# A nanobody against a Sel1 repeat protein

A tryptophan on one of the target's helices offers its broad ring to a binder, with a phenylalanine and several charged side chains nearby. The target is a Sel1 repeat family protein from Prevotellaceae, possibly a single domain of it, and the binder is a nanobody.

Target sequence: MKNLWRTFFGFSDNGADETFAQALERAKHLLEINNYEDACRVLKYAEKYGNAEGMYQYGWCCWRGTGVVEDAVKAVRLWQKAASMGYQPAIRRCESIKDFIASIQ

Starting nanobody: EVQLVESGGGLVQPGGSLRLSCAASDYTSDILYTGWYRQAPGKGREFVAAILSDGSLRYADSVKGRFTISRDNSKNTVYLQMNSLRAEDTAVYYCAALLRYDIDPFYWGQGTQVTVSS

The predicted pose of the binder on its target:
Amino acid sequence: MKNLWRTFFGFSDNGADETFAQALERAKHLLEINNYEDACRVLKYAEKYGNAEGMYQYGWCCWRGTGVVEDAVKAVRLWQKAASMGYQPAIRRCESIKDFIASIQ
Amino acid sequence: EVQLVESGGGLVQPGGSLRLSCAASDYTSDILYTGWYRQAPGKGREFVAAILSDGSLRYADSVKGRFTISRDNSKNTVYLQMNSLRAEDTAVYYCAALLRYDIDPFYWGQGTQVTVSS
């Protein structure tokens, strides 16, 4: 398990094992330059690593269908989990779309 | 930004039918979700029916089997066919939309009155 990250995400510039937090910063940059496919290769593991910011970002990818197939219900699930962990942007998103969330329960 | 305009409301007898329309401004495939909601006097807003961009449909239990939601993409319009109307269906009906790329909250129409009375 420890080196599984290297198989999927690569290494830091100095050769040390990359943490999920470091990979997330690269993924956010990849999103900024519209490289959704490479960003989502990292972001899809956010839930496994318990990273609320990563889940929030991956939720947007699912909502928009960027780098993954569009899935609005999955996006909400990810945002709700990130919100349950106290991540403020996810809390605000869930509040702003509460009527949508009600429609899919 | 999108504007939603509801139409098709009116007065109808119990057992009657109405078709509501929700027309979006000159706005295309960026709508991910169109939902119908209703609010009766003195009550909270409640969900009625919805259509998502992937074609999936949702209905509240109280309207299932009586109401049908559909979409005409060529007209940017979502319809709510309401059959077997009952007095308890009396409400202002609102359409609402969520967009794919916009992080803003729901866009809401102004509402159309549906009154079911003998």

Nothing here is measured in a laboratory: every structure and every effect comes from computational prediction. Numbering runs sequentially along each chain rather than following an antibody scheme. All substitutions are in the binder, and each variant is built on and compared with the reference, the best design up to that point.

## The edges of the site

Variant 1 combines Arg58Ile in CDR2 with Tyr101Trp in CDR3. Arg58 rests against target Ile104, while Tyr101 lies on target Arg64 and hydrogen-bonds to it through the backbone. The pair pushes predicted binding sharply upward and becomes the reference.

Trp101 keeps those contacts and reaches target Thr66, and binder Arg100 gains hydrogen bonds to target Arg64. Ile58 only grazes the target. The larger ring may cover this edge better, although the two substitutions cannot be separated here.

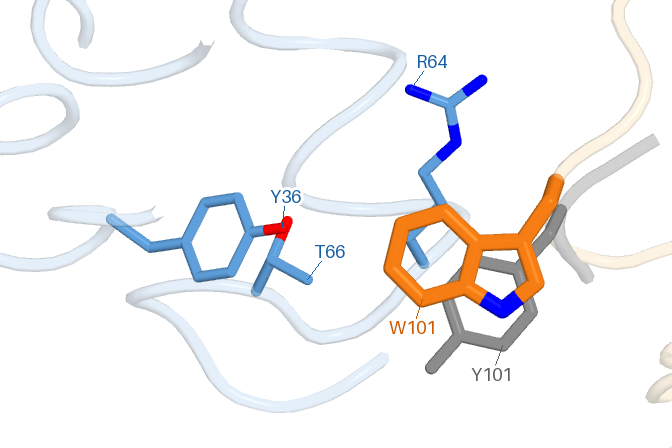
Tyr101Trp beside target Arg64 and Thr66, with the old side chain in gray, the new one in orange and target residues in blue. In every panel, a dashed line is a polar contact in that particular model; only those that persist from model to model count as bonds in the text.

## CDR1 and the target's aromatic residues

Variant 2 makes Leu32Ile, at a CDR1 position that packs against target Trp63. Adding it should make binding tighter, and it is carried forward. Ile32 touches the same tryptophan, so the contacts do not explain the gain. Its branch close to the backbone may simply fit better.

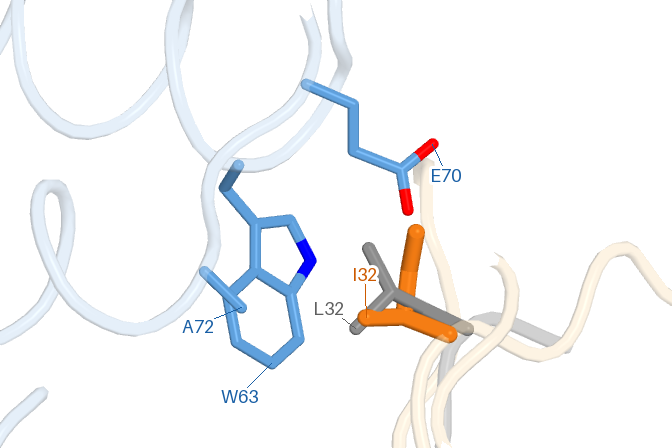
Leu32Ile near target Trp63, Glu70 and Ala72.

Variant 3 brings together Ile32Val, Ile58Tyr and Leu98Phe. Ile32 touches target Trp63, Ile58 skims target Ser103 and Ile104, and Leu98 in CDR3 sits among target Trp63, Ile97 and Phe100. Versus the reference, this variant is predicted to bind far worse.

Val32 and Phe98 keep their partners, and Tyr58 packs against target Ile104. However, binder Phe106 loses target Ile97 and Phe100. A ring at 98 may crowd its neighbor, though the other substitutions could contribute.

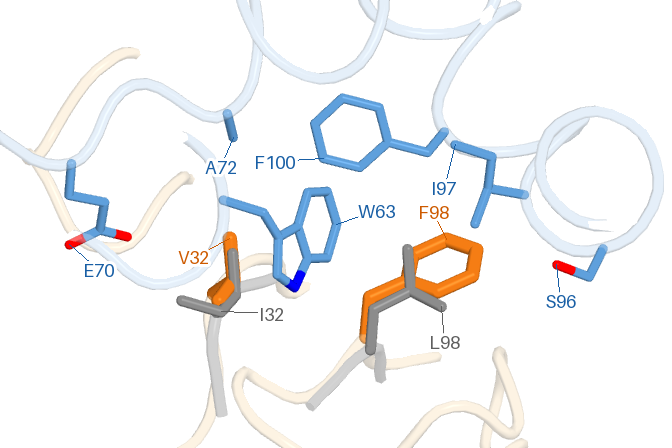
Leu98Phe and Ile32Val with target Trp63, Ile97 and Phe100.

Variant 4 pairs Tyr33Trp with Asp54Thr. Tyr33 leans on target Phe100 and hydrogen-bonds to target Ser103, while Asp54 brushes target Glu70. For this pair, the model expects binding to fall steeply. Trp33 retains the packing but loses the hydrogen bond, and Thr54 remains peripheral, making position 33 the likelier cause.

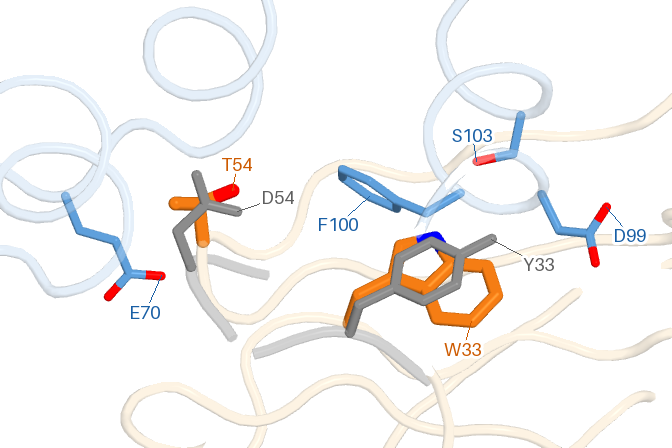
Tyr33Trp and Asp54Thr with target Glu70, Phe100 and Ser103.

Variant 5 makes Ile32Phe, replacing the side chain against target Trp63. With this substitution, predicted affinity drops a long way. Phe32 additionally reaches target Ala72 and Phe100, but binder Leu52 loses target Phe100, and binder Ser53 loses its hydrogen bond to target Glu70. The ring apparently makes its contacts at CDR2's expense.

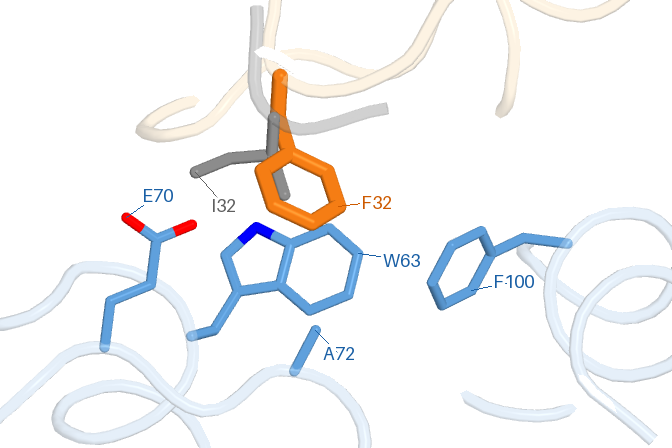
Ile32Phe among target Trp63, Ala72 and Phe100.

Variant 6 combines Ile32Leu and Tyr33Met, changing the residues on target Trp63 and on target Phe100 and Ser103, respectively. Together they push predicted binding far downward. Leu32 spreads to target Ala72 and Phe100, Met33 lacks the hydrogen bond, and binder Leu99 loses its backbone bond to target Trp63. Undoing variant 2 and removing the hydroxyl probably both cost something.

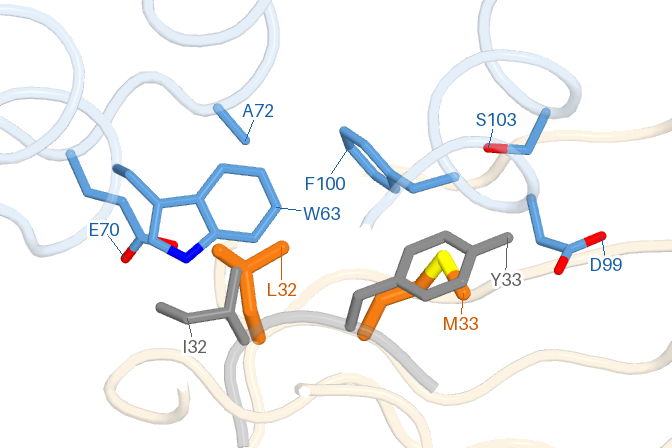
Ile32Leu and Tyr33Met with target Trp63, Ala72, Phe100 and Ser103.

Variant 7 carries Ile32Phe, Leu52Trp and Leu99Gly. Ile32 packs against target Trp63, Leu52 against target Phe100, and Leu99 bonds to target Trp63 through its backbone. These substitutions should make binding much weaker.

Both new rings reach target Ala72 and Phe100, and Gly99 keeps the backbone bond. Binder Ser53 again lets go of target Glu70, suggesting crowding. Since Phe32 alone brings a large predicted loss, we learn little about the other two.

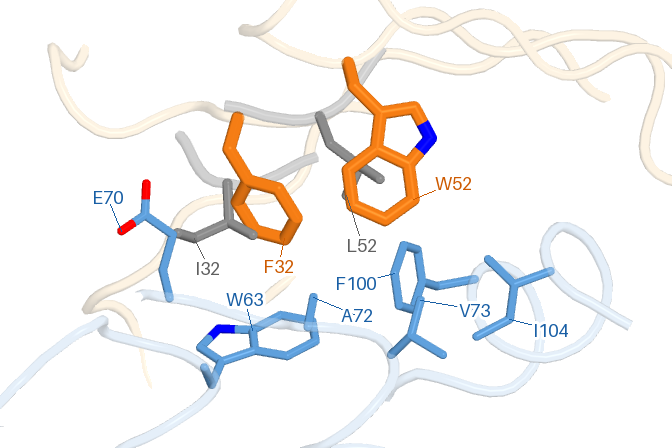
Ile32Phe and Leu52Trp with target Trp63, Ala72, Phe100 and Ile104.

## Around the rim of the aromatic patch

Variant 8 makes Trp101Tyr and Asp102Asn. Trp101 covers target Arg64 and Thr66, while Asp102 has only glancing contact with target Trp60 and Arg93. Against the reference, it is predicted to bind worse. Tyr101 falls short of target Thr66, and Asn102 stays marginal. This agrees with variant 1 in suggesting a benefit from the larger ring, although the lost charge may also matter.

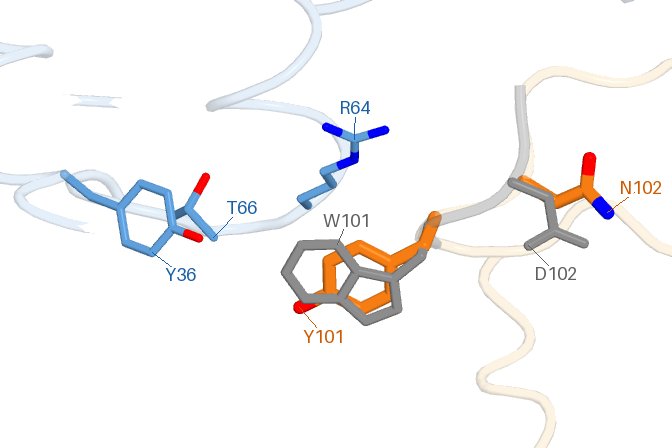
Trp101Tyr and Asp102Asn, shown with target Arg64 and Thr66.

Variant 9 combines Ser53Lys, Ile58Phe and Phe106Ile. Ser53 hydrogen-bonds to target Glu70, Ile58 grazes the target, and Phe106 covers target Ile97, Asp99 and Phe100. The model expects binding to fall.

Lys53 forms no salt bridge with target Glu70 despite their opposite charges, and Ile106 merely brushes target Ser96. These losses probably outweigh the packing of Phe58 against target Ile104.

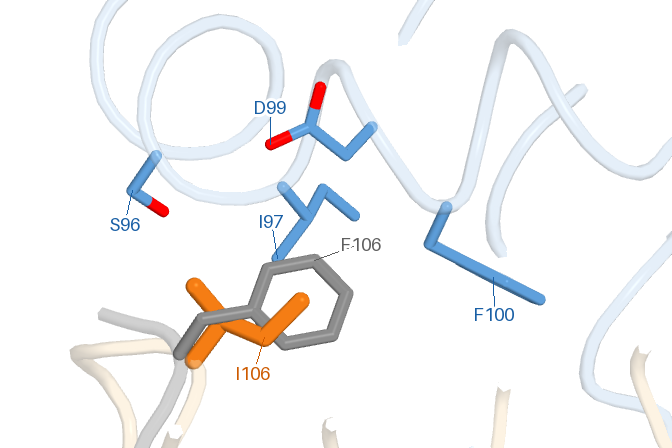
Phe106Ile beside target Ser96, Ile97, Asp99 and Phe100.

Variant 10 makes Tyr33Lys, replacing the residue that engages target Phe100 and Ser103. Here predicted affinity drops sharply. The model cannot place the binder reliably, so no new contacts can be read. A flexible, charged chain is plausibly a poor substitute for a ring against phenylalanine.

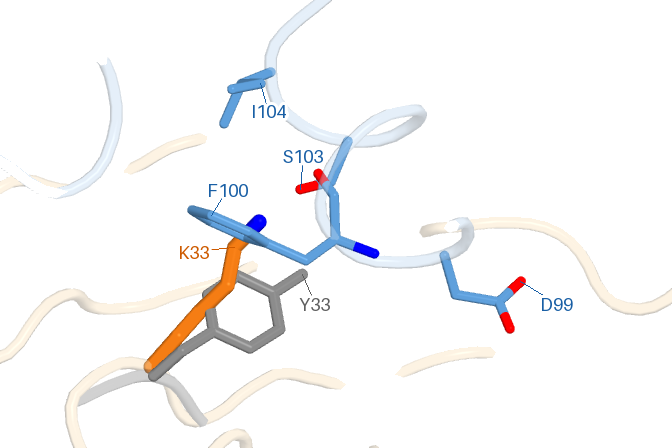
Tyr33Lys laid onto the reference's pose, with target Phe100 and Ser103.

Variant 11 pairs Leu99Lys with Ile103Ala. Leu99 makes a backbone hydrogen bond to target Trp63, while Ile103 packs against target Trp60 and makes a backbone bond to target Arg93. The pair moves predicted binding downward. Lys99 keeps its bond, whereas Ala103 still touches target Trp60 but loses target Arg93. That loss may contribute, as may the added charge.

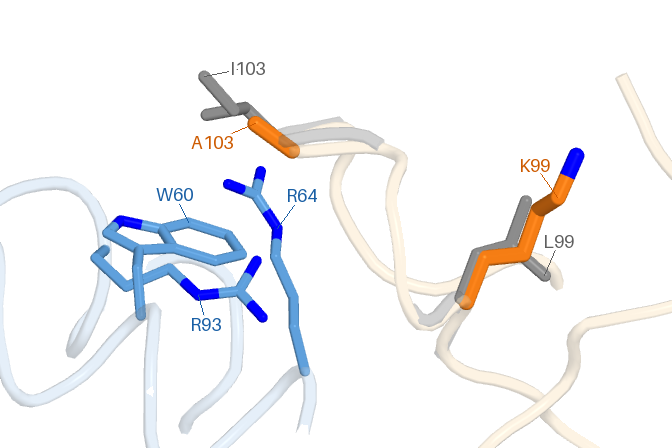
Ile103Ala and Leu99Lys with target Trp60, Arg64 and Arg93.

Variant 12 joins Tyr33Met to Ser53Glu, replacing the hydrogen-bond partners of target Ser103 and Glu70. Adding both should make binding much weaker. No dependable arrangement of the complex emerges. Repulsion between Glu53 and target Glu70 could compound the loss of the tyrosine.

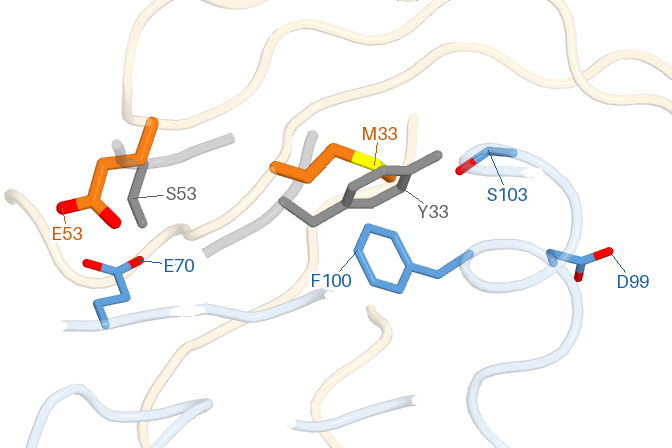
Tyr33Met and Ser53Glu with target Glu70, Phe100 and Ser103.

## CDR3 and its neighbors

Variant 13 carries Tyr33Phe, Trp101Asp and Phe106Met. Tyr33 engages target Phe100 and Ser103, Trp101 covers target Arg64 and Thr66, and Phe106 lies on target Ile97, Asp99 and Phe100. Versus the reference, it is predicted to bind far worse.

Phe33 packs but has no hydroxyl, and Met106 gives up target Ile97. Asp101 forms a salt bridge with target Arg64, yet the packing and backbone bond there disappear. An exposed ion pair may be a poor trade for them.

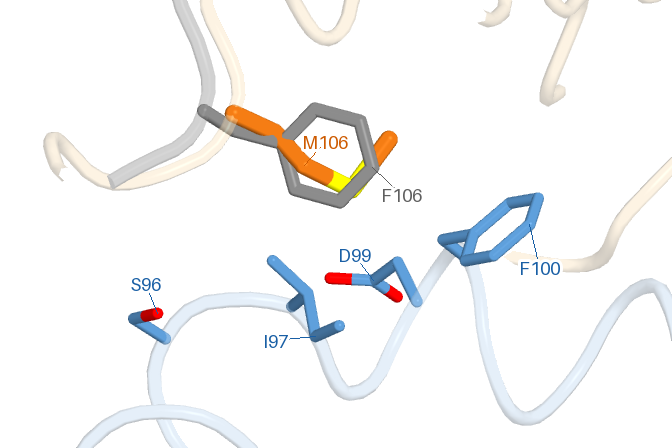
Phe106Met in variant 13, with target Ile97, Asp99 and Phe100.

Variant 14 combines Ile58Tyr, Ile103Asn and Phe106Met. Ile58 skims the target, Ile103 contacts target Trp60 and Arg93, and Phe106 spans target Ile97, Asp99 and Phe100. For this set, the model expects binding to rise, and it becomes the reference.

Tyr58 packs against target Ile104, and Met106 keeps target Asp99 and Phe100. Asn103 stays on target Trp60 and hydrogen-bonds to target Arg93, which also gains a bond from the backbone of binder Asp104. An amide plausibly suits this partly polar spot, but no substitution can take sole credit. Tyr58 and Met106 also occur in variants 3 and 13, respectively, so a poor combination need not condemn each member.

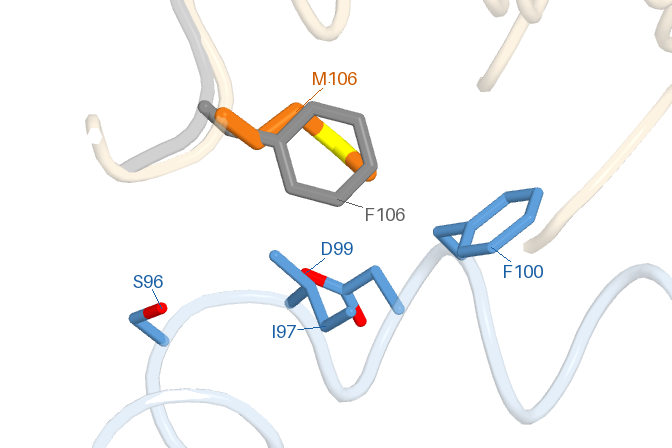
Phe106Met in variant 14, with target Ile97, Asp99 and Phe100.

Variant 15 makes Leu98Ile, Leu99Val and Asn103Ser. Leu98 packs among target Trp63, Ile97 and Phe100, Leu99 bonds to target Trp63, and Asn103 links target Trp60 and Arg93. With these substitutions, predicted affinity falls steeply.

Ile98 loses target Ile97, Val99 loses the backbone bond, and Ser103 of the binder leaves target Trp60. Binder Arg100 and Asp104 lose hydrogen bonds too. Adjacent β-branched residues may distort the loop, though the shorter serine could share responsibility.

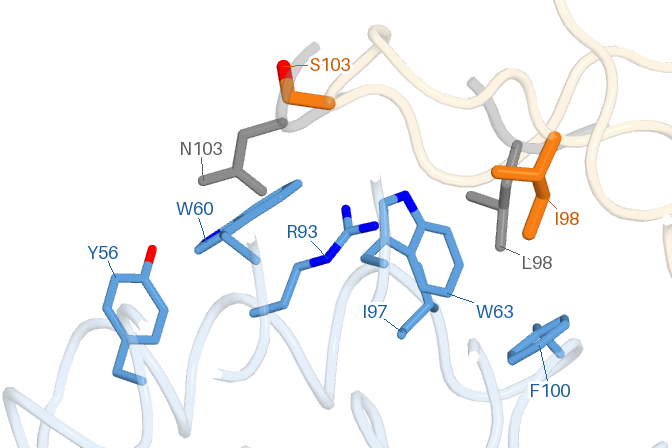
Leu98Ile and Asn103Ser with target Trp60, Trp63, Arg93 and Ile97.

## CDR2 against the target's phenylalanine

Variant 16 makes Leu52Gly, removing a side chain that rests on target Phe100. This pushes predicted binding far downward. Gly52 has no lasting contact with the target. The likely cost is lost hydrophobic packing, perhaps with a looser loop.

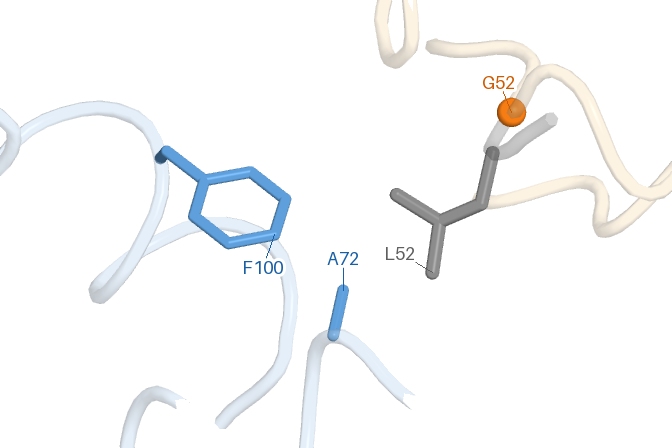
Leu52Gly beside target Ala72 and Phe100.

## What this target wants

The best design overall is variant 14, which carries Leu32Ile, Arg58Tyr, Tyr101Trp, Ile103Asn and Phe106Met. Its interface is modelled with confidence, and it is predicted to bind far better than the starting nanobody.

Final nanobody: EVQLVESGGGLVQPGGSLRLSCAASDYTSDIIYTGWYRQAPGKGREFVAAILSDGSLYYADSVKGRFTISRDNSKNTVYLQMNSLRAEDTAVYYCAALLRWDNDPMYWGQGTQVTVSS

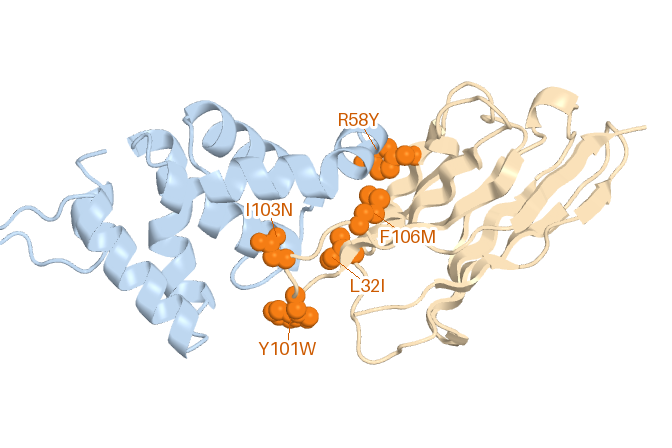
The whole final complex, with the target in pale blue, the binder in pale orange and side chains that differ from the start as orange spheres.

The predictions favor medium-sized aliphatic side chains around target Trp63 and Phe100: isoleucine at binder position 32 and leucine at 52 and 98. They also favor tyrosine at 33, offering a ring to target Phe100 and a hydroxyl to target Ser103. Every variant replacing it fares much worse, although only lysine is tested alone.

At the rim, the predictions favor binder Trp101 over target Arg64 and Thr66, and binder Ser53 beside target Glu70. Binder Tyr58, Asn103 and Met106 are supported as a set. The best design also retains the backbone bonds of binder residues 99 to 101, the salt bridge from binder Arg100 to target Glu70, and framework contacts from Tyr37, Arg45 and Trp108 to target Asp99. The arginines and these framework residues are never varied.

The clearest things to avoid are phenylalanine at 32, lysine at 33 and glycine at 52. Combined substitutions also argue, less firmly, against reshaping 98 and 99 or placing a charge at 53 or 101. Extra contacts are a doubtful gain when they displace those of neighboring residues.